Mutating a minibinder against a tail fiber assembly protein

The target was a tail fiber assembly protein from Morganellaceae, possibly just one domain of it.

Target sequence: MQLNNFKRYEPENPPDEIKVQYFISEDGTDFYESFNSFTMKYKIGFDENDFVRTMSDDISAIYPDRLSIVDIETLPNDFDINEKWVYKNGKITRYKLTKNELIQQAEQNKFLLMDSANIVINPLQEAVDLDIANEDKKIKLTEWRKYRVLLNRVDVSTALDIEWPQKPV

Starting binder: MEKIIKEFKKELFEILKKKGSKEEFIEKYEKALDSTAKKLKKKFKNKDEYSDEEILGILQMVAVKVMREYKEKQ

Predicted starting complex, target first:
């Protein structure tokens, strides 16, 4: 079962006793009236660019606005909704990132790792500056500062096979 | 999300009580809504939070499902 391109609408005579959001598919099918037609185990919501946005075993747990909904019996063995997937012609496949998208992901990872390092370094640096750090804190500060230097030197422009420095303990 | 769930449950249960709905039916609504709220929290932890409108819409969908199932059994 597949219904395409749901959008918000207001029926003239809403049948439900509470005020609720209503959705209609491109072919004129009301979303709530479609619930019993989705009989396969998994319900998939995908957008106008074929990106999978949501998956549930329960159709009532899918917010359908600006999505097409399809049911399927099986998912890919490695399916993970937190990764980027495409639905097309009955198949769910992994989205292949462009080089620019890979660079952007690597830049964001570098930023998050730098921020995480600063969270550790800043209080250690303050303790050293105030002359209240013990030897263990001085050693830890040096290890984390070395890590931050190596991390800052990482070149993400290659997009692939980036060697991230190992985080200190 | 907690505020939206609480307000929707309050509004819904007032409507059901005004209609004289049976206690077992009200419990069925509460169970379904609480189950859905738990799934929403687990599914979208930090990166892609549902908007307030989407959360409300899903709670409404669960309630509509329960309402229409109840009417079909009468």
């Amino acid at each position: 079962m597949q219904l395409n391109n749901f959008k918000r609408y207001e029926p003239e005579n809403p049948p439900d006793e509470i005020k609720v959001q209503y959705f209609i598919s491109e072919d004129g099918t009301d979303f709530y009236e479609s619930f019993n037609s989705f009989t396969m185990k998994y319900k998939i919501g995908f957008d106008e660019n074929d990106f999978v946005r949501t998956m549930s075993d329960d159709i009532s747990a899918i917010y359908p606005d600006r999505l097409s909904i399809v049911d399927i019996e099986t998912l890919p063995n490695d399916f993970d909704i937190n990764e980027k997937w495409v639905y097309k012609n009955g198949k769910i496949t992994r989205y292949k990132l462009t080089k620019n998208e890979l660079i952007q992901q690597a830049e964001q990872n570098k930023f998050l790792l730098m921020d995480s390092a600063n969270i550790v370094i800043n209080p250690l640096q303050e303790a050293v500056d105030l002359d209240i750090a013990n030897e263990d804190k001085k050693i830890k500060l040096t290890e984390w500062r070395k890590y931050r230097v190596l991390l800052n030197r990482v070149d993400v422009s290659t997009a692939l096979d980036i060697e991230w420095p190992q985080k200190p303990v | 999300m907690e505020k939206i769930i609480k307000e929707f449950k309050k509004e819904l249960f007032e409507i059901l009580k005004k209609k004289g709905s049976k206690e077992e039916f009200i419990e069925k609504y509460e169970k379904a809504l609480d189950s859905t709220a738990k799934k929403l929290k687990k599914k979208f932890k930090n990166k892609d939070e549902y908007s307030d409108e989407e959360i409300l819409g899903i709670l409404q969908m669960v309630a509509v499902k329960v309402m229409r199932e109840y009417k079909e059994k009468q």

Every structure and outcome here was computed, and none was measured in a lab.

Round one tried p.Met61Gln in the binder's third helix, where methionine lay against the target's Phe23, Phe31, Tyr32, Ser60, Tyr63 and Pro64. One would expect this variant to bind more tightly than the starting design, and it was kept. Glutamine still touched Phe31, Tyr32 and Ser60, and hydrogen-bonded to the target backbone at Ser60 and Ile62. Despite its aromatic lining, this site seemed to reward an amide able to pair with exposed backbone.

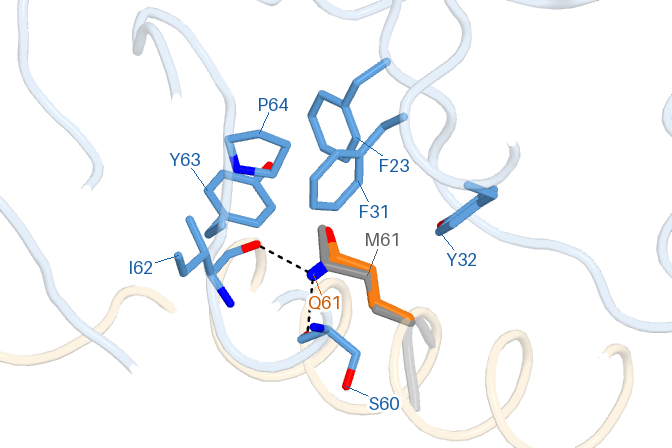
The p.Met61Gln site, with the old side chain in gray, the new one in orange and target residues, including Phe31, Tyr32, Ser60 and Ile62, in blue. These views use one predicted model apiece and draw its polar contacts as dashes; only those that persist from model to model count as bonds in the text.

Round two made p.Val64Leu one turn along, where valine touched the target's Asp16, Val20 and Tyr32. Against the best design so far, predicted binding was judged worse, so valine stayed. Leucine had the same partners, but the binder's Leu12 lost the target's Ile18, and its Arg68 came off Tyr32. The mutation may have unsettled packing elsewhere.

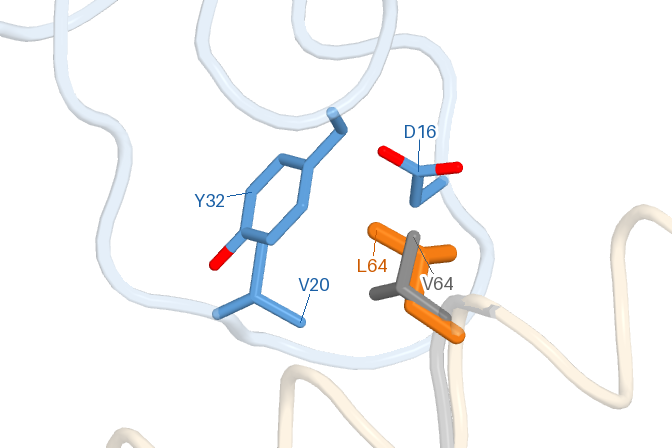
The p.Val64Leu site with target Asp16, Val20 and Tyr32.

Round three, p.Gln61Tyr, replaced the glutamine bonded to the target backbone at Ser60 and Ile62. The computed call was that binding fell steeply, and the mutation was dropped. Tyrosine leaned on the target's Tyr32, Phe35 and Ser60 but made neither hydrogen bond. A rigid ring probably could not reach the backbone as the flexible amide had.

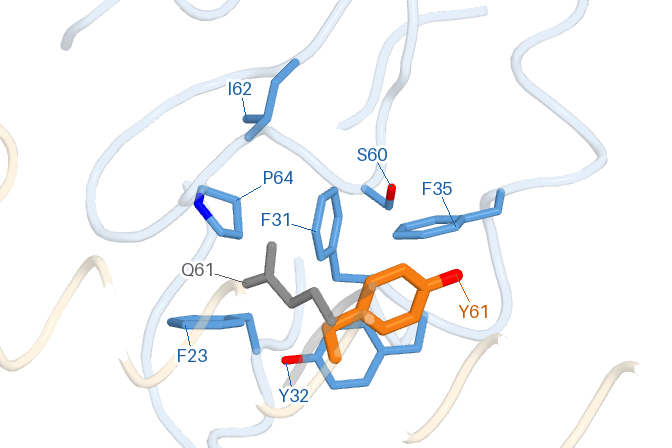
The p.Gln61Tyr site with target Phe31, Tyr32, Phe35, Ser60 and Ile62.

Round four put p.Lys45Gln in a binder loop, where lysine touched the target's Asn82 and hydrogen-bonded to it through the backbone. The model suggested that affinity stayed about where it was, and lysine remained. Glutamine found no lasting partner, so the Asn82 contact apparently mattered little.

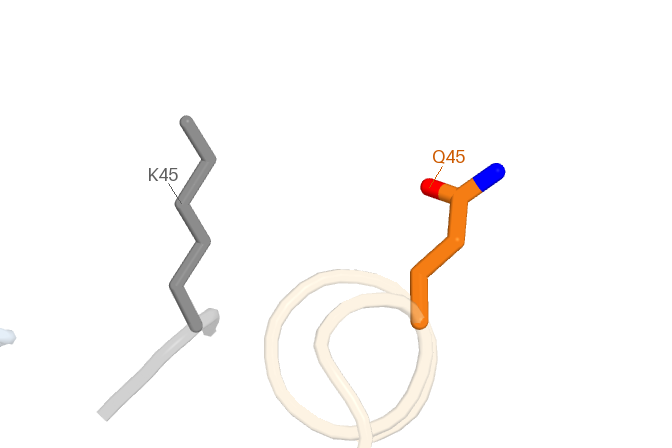
The p.Lys45Gln site, with the old binder laid onto the new pose and no target residue near enough to draw.

Round five tested p.Lys39Phe in the second helix, at a lysine that formed a salt bridge with the target's Asp57. It was best thought of as neutral for predicted binding, and was not adopted. Phenylalanine rested on the target's Ala61, perhaps trading one modest contact for another.

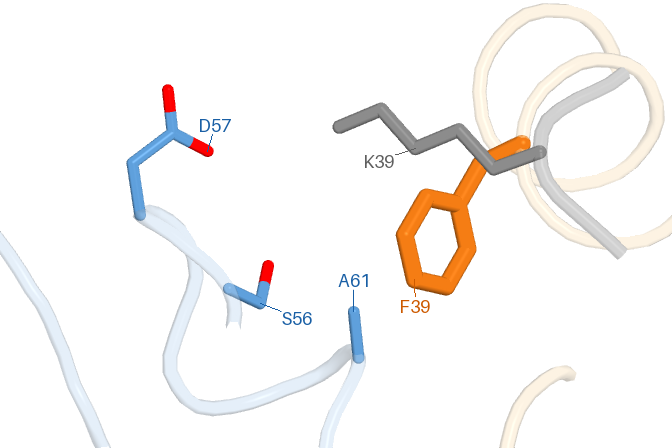
The p.Lys39Phe site with target Ser56, Asp57 and Ala61.

Round six brought p.Gln60Met to the third helix. This glutamine touched the target's Val20 and hydrogen-bonded to the backbone of Gln21. On a quick read of the prediction, the swap hurt binding, so it was discarded. Methionine reached both residues but had no amide to donate a hydrogen bond, which likely explained the loss.

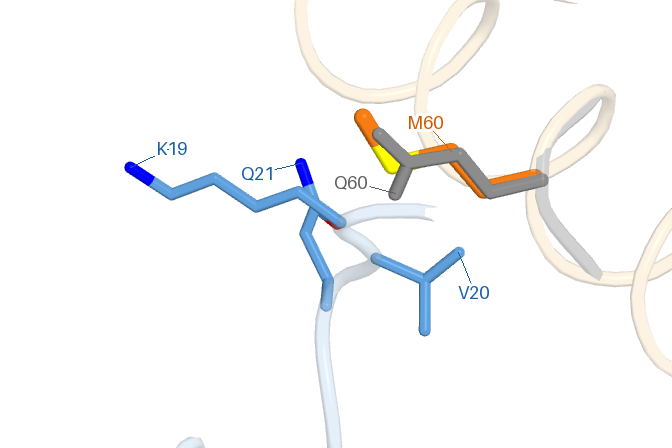
The p.Gln60Met site with target Lys19, Val20 and Gln21.

Round seven applied p.Val64Phe to the valine beside the target's Asp16, Val20 and Tyr32. One would expect weaker binding than with the best design so far, and valine stayed. The ring kept Val20 and Tyr32 and exchanged Asp16 for Pro15, while the binder's Arg68 again left Tyr32. In this version of the binder, extra bulk may have cost more nearby than it added.

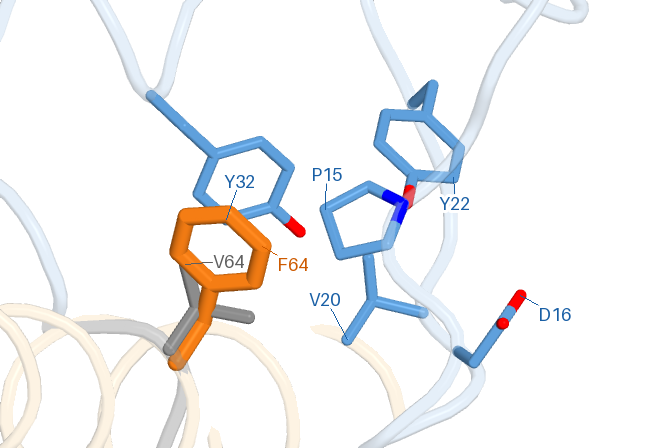
The p.Val64Phe site with target Pro15, Asp16, Val20 and Tyr32.

Round eight made p.Lys19Asn, at a binder loop lysine that lay against the target's Glu17 in a salt bridge. Its computed binding was judged equivalent, and it was left out. Asparagine hydrogen-bonded to Glu17 instead, suggesting that a neutral polar partner sufficed.

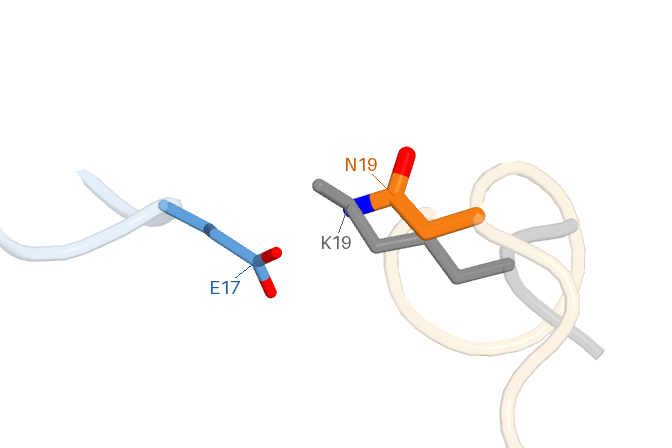
The p.Lys19Asn site with target Glu17.

Round nine tried p.Arg68Leu in the third helix, where arginine paired with the target's Asp16 and rested on Tyr32. The predicted call was flat, so arginine remained. Leucine only grazed the target's Tyr32 and Phe35. The salt bridge seemed dispensable, as charge pairs exposed to water often are.

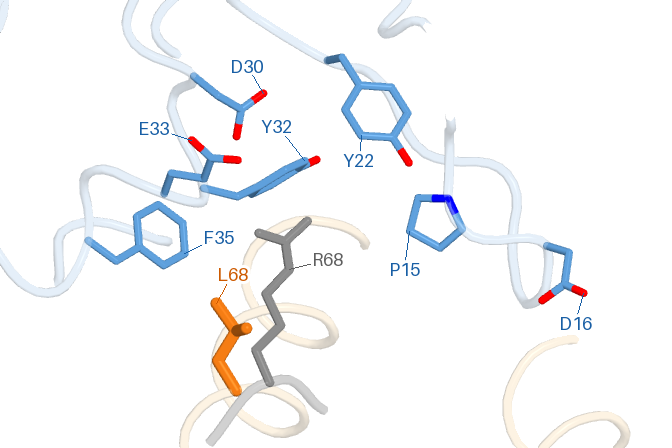
The p.Arg68Leu site with target Asp16, Tyr32, Glu33 and Phe35.

Round ten introduced p.Ile26Leu in the second helix, where isoleucine had no consistent target contact. The model suggested higher affinity, and this became the best design so far. Leucine merely brushed the target's Glu17 and Ile18, but other contacts shifted. The binder's Tyr29 met Ile18 as Leu12 left it, and its Lys9 paired with the target's Asp58. Binder Lys19 and Lys39 lost their salt bridges, and Glu2 came near the target's like-charged Asp57. The gain may have come from repacked helices, though these mixed changes did not settle it.

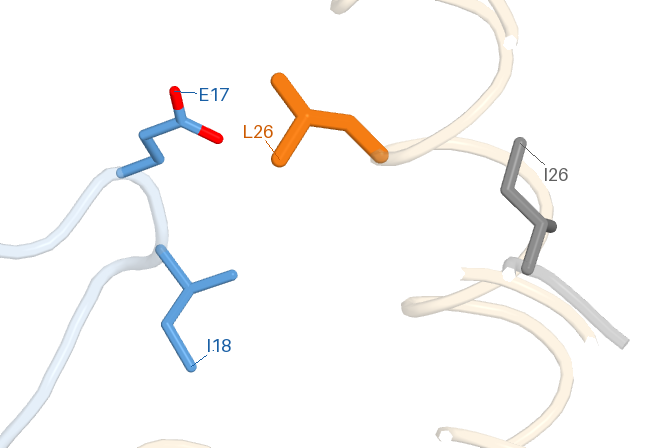
The p.Ile26Leu site with target Glu17 and Ile18, the old binder laid onto the new pose.

Round eleven repeated p.Gln61Tyr with Leu26 in place, glutamine still holding the target backbone at Ser60 and Ile62. It amounted to a large downgrade in predicted binding and was dropped. This time tyrosine lay against the target's Gln21, Phe23, Phe31, Tyr32 and Pro64. Both placements of the ring lacked the backbone hydrogen bonds, strengthening the inference that packing could not replace them.

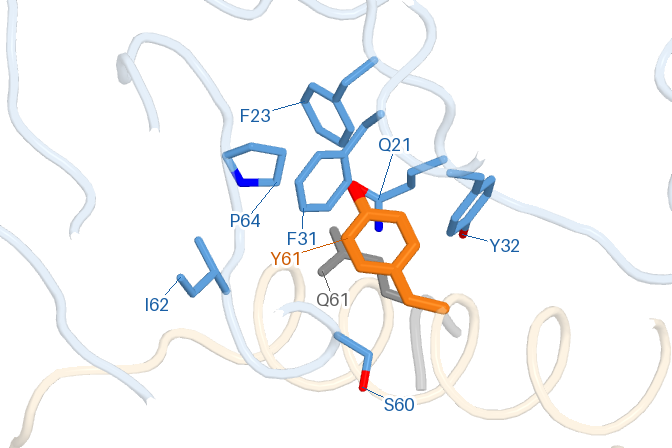
The p.Gln61Tyr site with target Gln21, Phe23, Phe31, Tyr32 and Pro64.

Round twelve tested p.Lys65Tyr in the third helix. Lysine touched the target's Phe35 and Ser60 and formed a salt bridge with Asp58. At a glance, the prediction said binding suffered, so lysine stayed. Tyrosine kept the packing but not the salt bridge, and the binder's Gln61 no longer packed against Ser60. Lysine probably suited this spot by offering both a greasy stem and a charged tip.

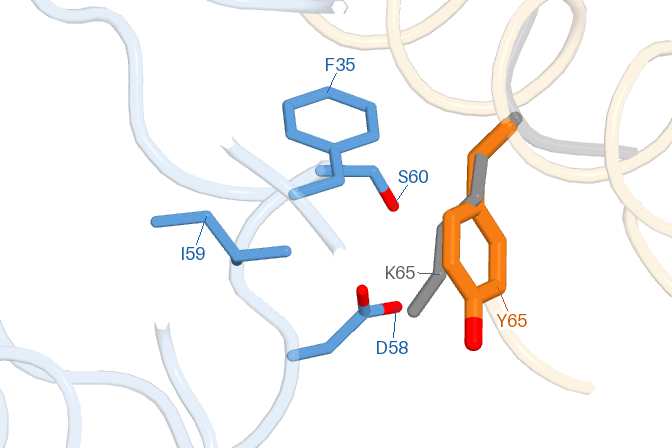
The p.Lys65Tyr site with target Phe35, Asp58, Ile59 and Ser60.

Round thirteen combined p.Phe13Trp and p.Val64Phe. Phe13, in the first helix, had no lasting target contact, while Val64 now touched the target's Asp16, Ile18, Val20 and Tyr32. One would expect the pair to bind more tightly than the best design so far, and both were carried forward. Trp13 also stayed off the target, and Phe64 met its Pro15, Glu17, Val20 and Tyr32. The binder's Gln60 lost its hydrogen bond, and Arg68 its bridge to Asp16. Since p.Val64Phe had fared worse in round seven, Trp13 or the earlier Leu26 may have helped accommodate the ring, but neither new mutation could be credited alone.

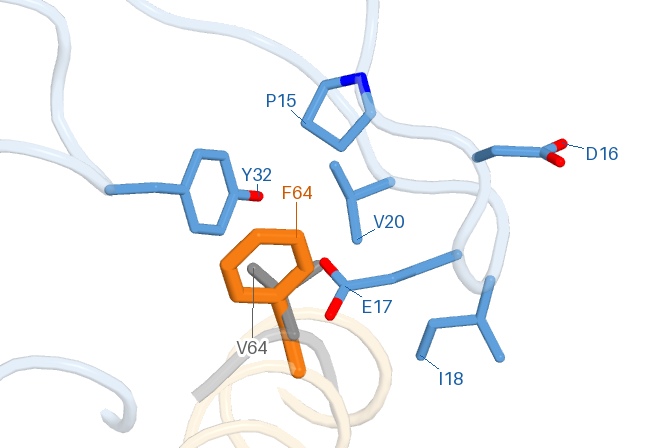
The p.Val64Phe site with target Pro15, Glu17, Val20 and Tyr32.

Round fourteen made p.Val62Leu, at a third-helix valine resting on the target's Ser60. Its modelled binding was judged worse, and it was discarded. Leucine still touched Ser60, and the binder's Phe25 gained the target's Ile18, so the contacts did not explain the decline.

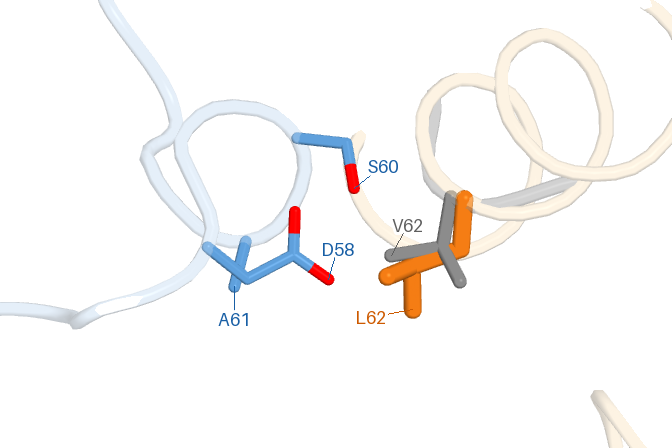
The p.Val62Leu site with target Asp58, Ser60 and Ala61.

Round fifteen tried p.Glu49Gln, at a binder loop glutamate that only skimmed the target's Asn82. The computed call was no real change, and glutamate remained. Glutamine had no stable partner, again suggesting that this loop contributed little.

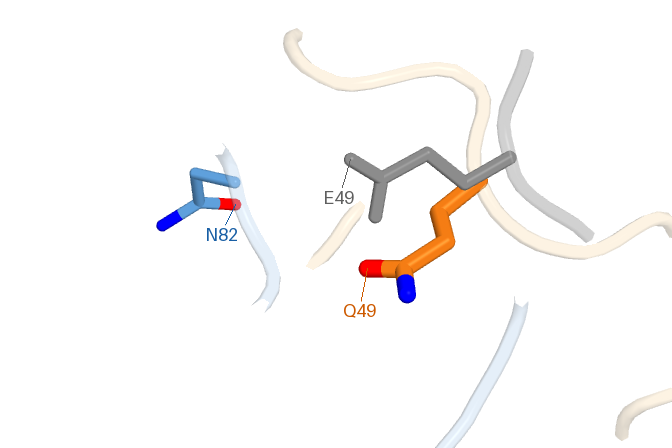
The p.Glu49Gln site with target Asn82.

Round sixteen paired p.Lys9Asn with p.Ile58Lys. Lys9, in the first helix, bridged to the target's Asp58, and Ile58, in the third, lay on its Ala61 and Tyr63. The model suggested much lower affinity, and neither was kept. Asn9 lost touch with the target, while Lys58 stayed on Tyr63 and hydrogen-bonded to the backbone of Ala61. The binder's Val62 and Phe64 also came off Ser60 and Val20, respectively. The lost salt bridge, a charge placed on a nonpolar patch, or both could have been responsible.

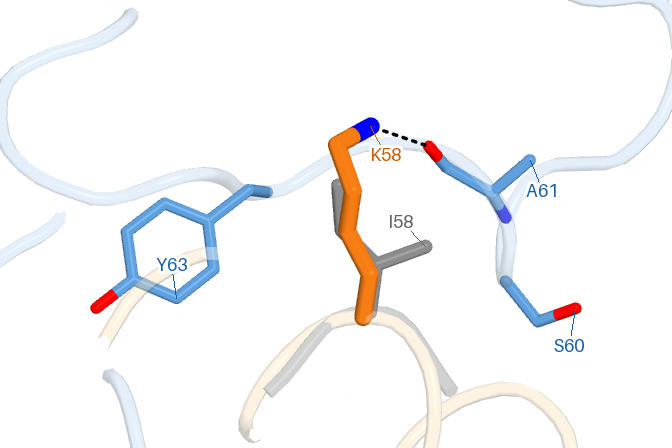
The p.Ile58Lys site with target Ser60, Ala61 and Tyr63.

Round seventeen tested p.Gly57Ala in the third helix, where glycine scarcely reached the target's Gln21 and Tyr63. It came out as a neutral mutation for predicted binding, and glycine stayed. The new methyl group touched both residues, but the binder's Glu53 lost its backbone hydrogen bond to Gln21, perhaps cancelling any benefit.

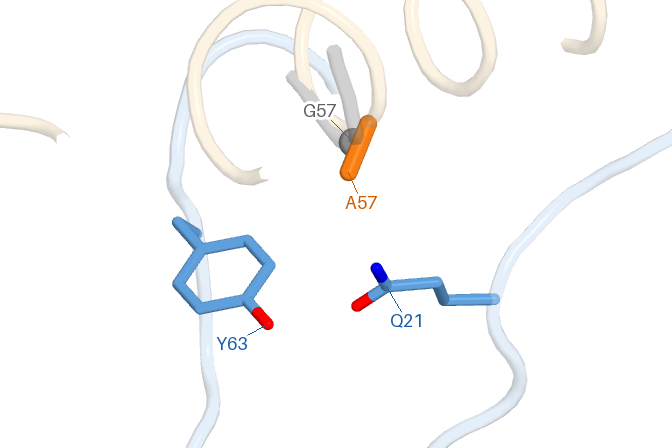
The p.Gly57Ala site with target Gln21 and Tyr63.

The best design overall was the one from round thirteen, carrying p.Phe13Trp, p.Ile26Leu, p.Met61Gln and p.Val64Phe. It was predicted to bind far better than the start, with a confidently modelled interface.

Final binder: MEKIIKEFKKELWEILKKKGSKEEFLEKYEKALDSTAKKLKKKFKNKDEYSDEEILGILQQVAFKVMREYKEKQ

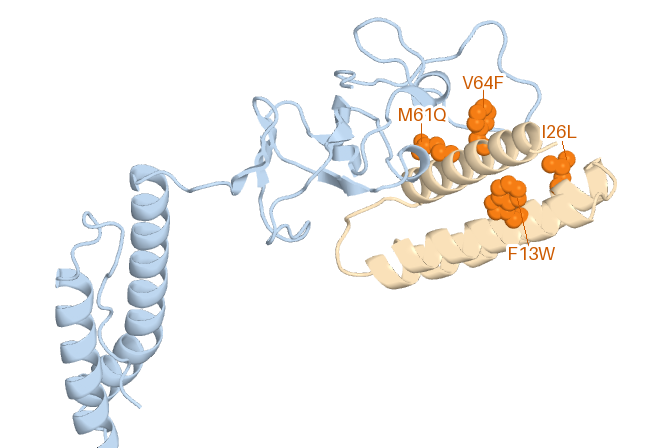
The final complex, with the target in pale blue, the binder in pale orange and side chains that differ from the start as orange spheres.

The predictions favored an interface carried by the binder's third helix. The clearest preference was for glutamine at 61, lying against the target's Phe31 and Tyr32 while hydrogen-bonding to the backbone at Ser60 and Ile62. They also favored glutamine at binder position 60 beside the target's Val20, valine at 62 on Ser60, and lysine at 65 spanning Phe35 and Asp58. Nonpolar side chains covered the rest, with the binder's Ile58 on Ala61 and Tyr63, and its Tyr29 and Met67 on Ile18. Phenylalanine at 64 was favored only in the company of Leu26 and Trp13, a reason to watch positions that hardly meet the target.

The predictions argued most strongly against tyrosine at binder position 61 and against combining Asn9 with Lys58, and also against methionine at 60, leucine at 62 or 64, and tyrosine at 65. They were largely indifferent to the substitutions tried at 19, 39, 45, 49, 57 and 68.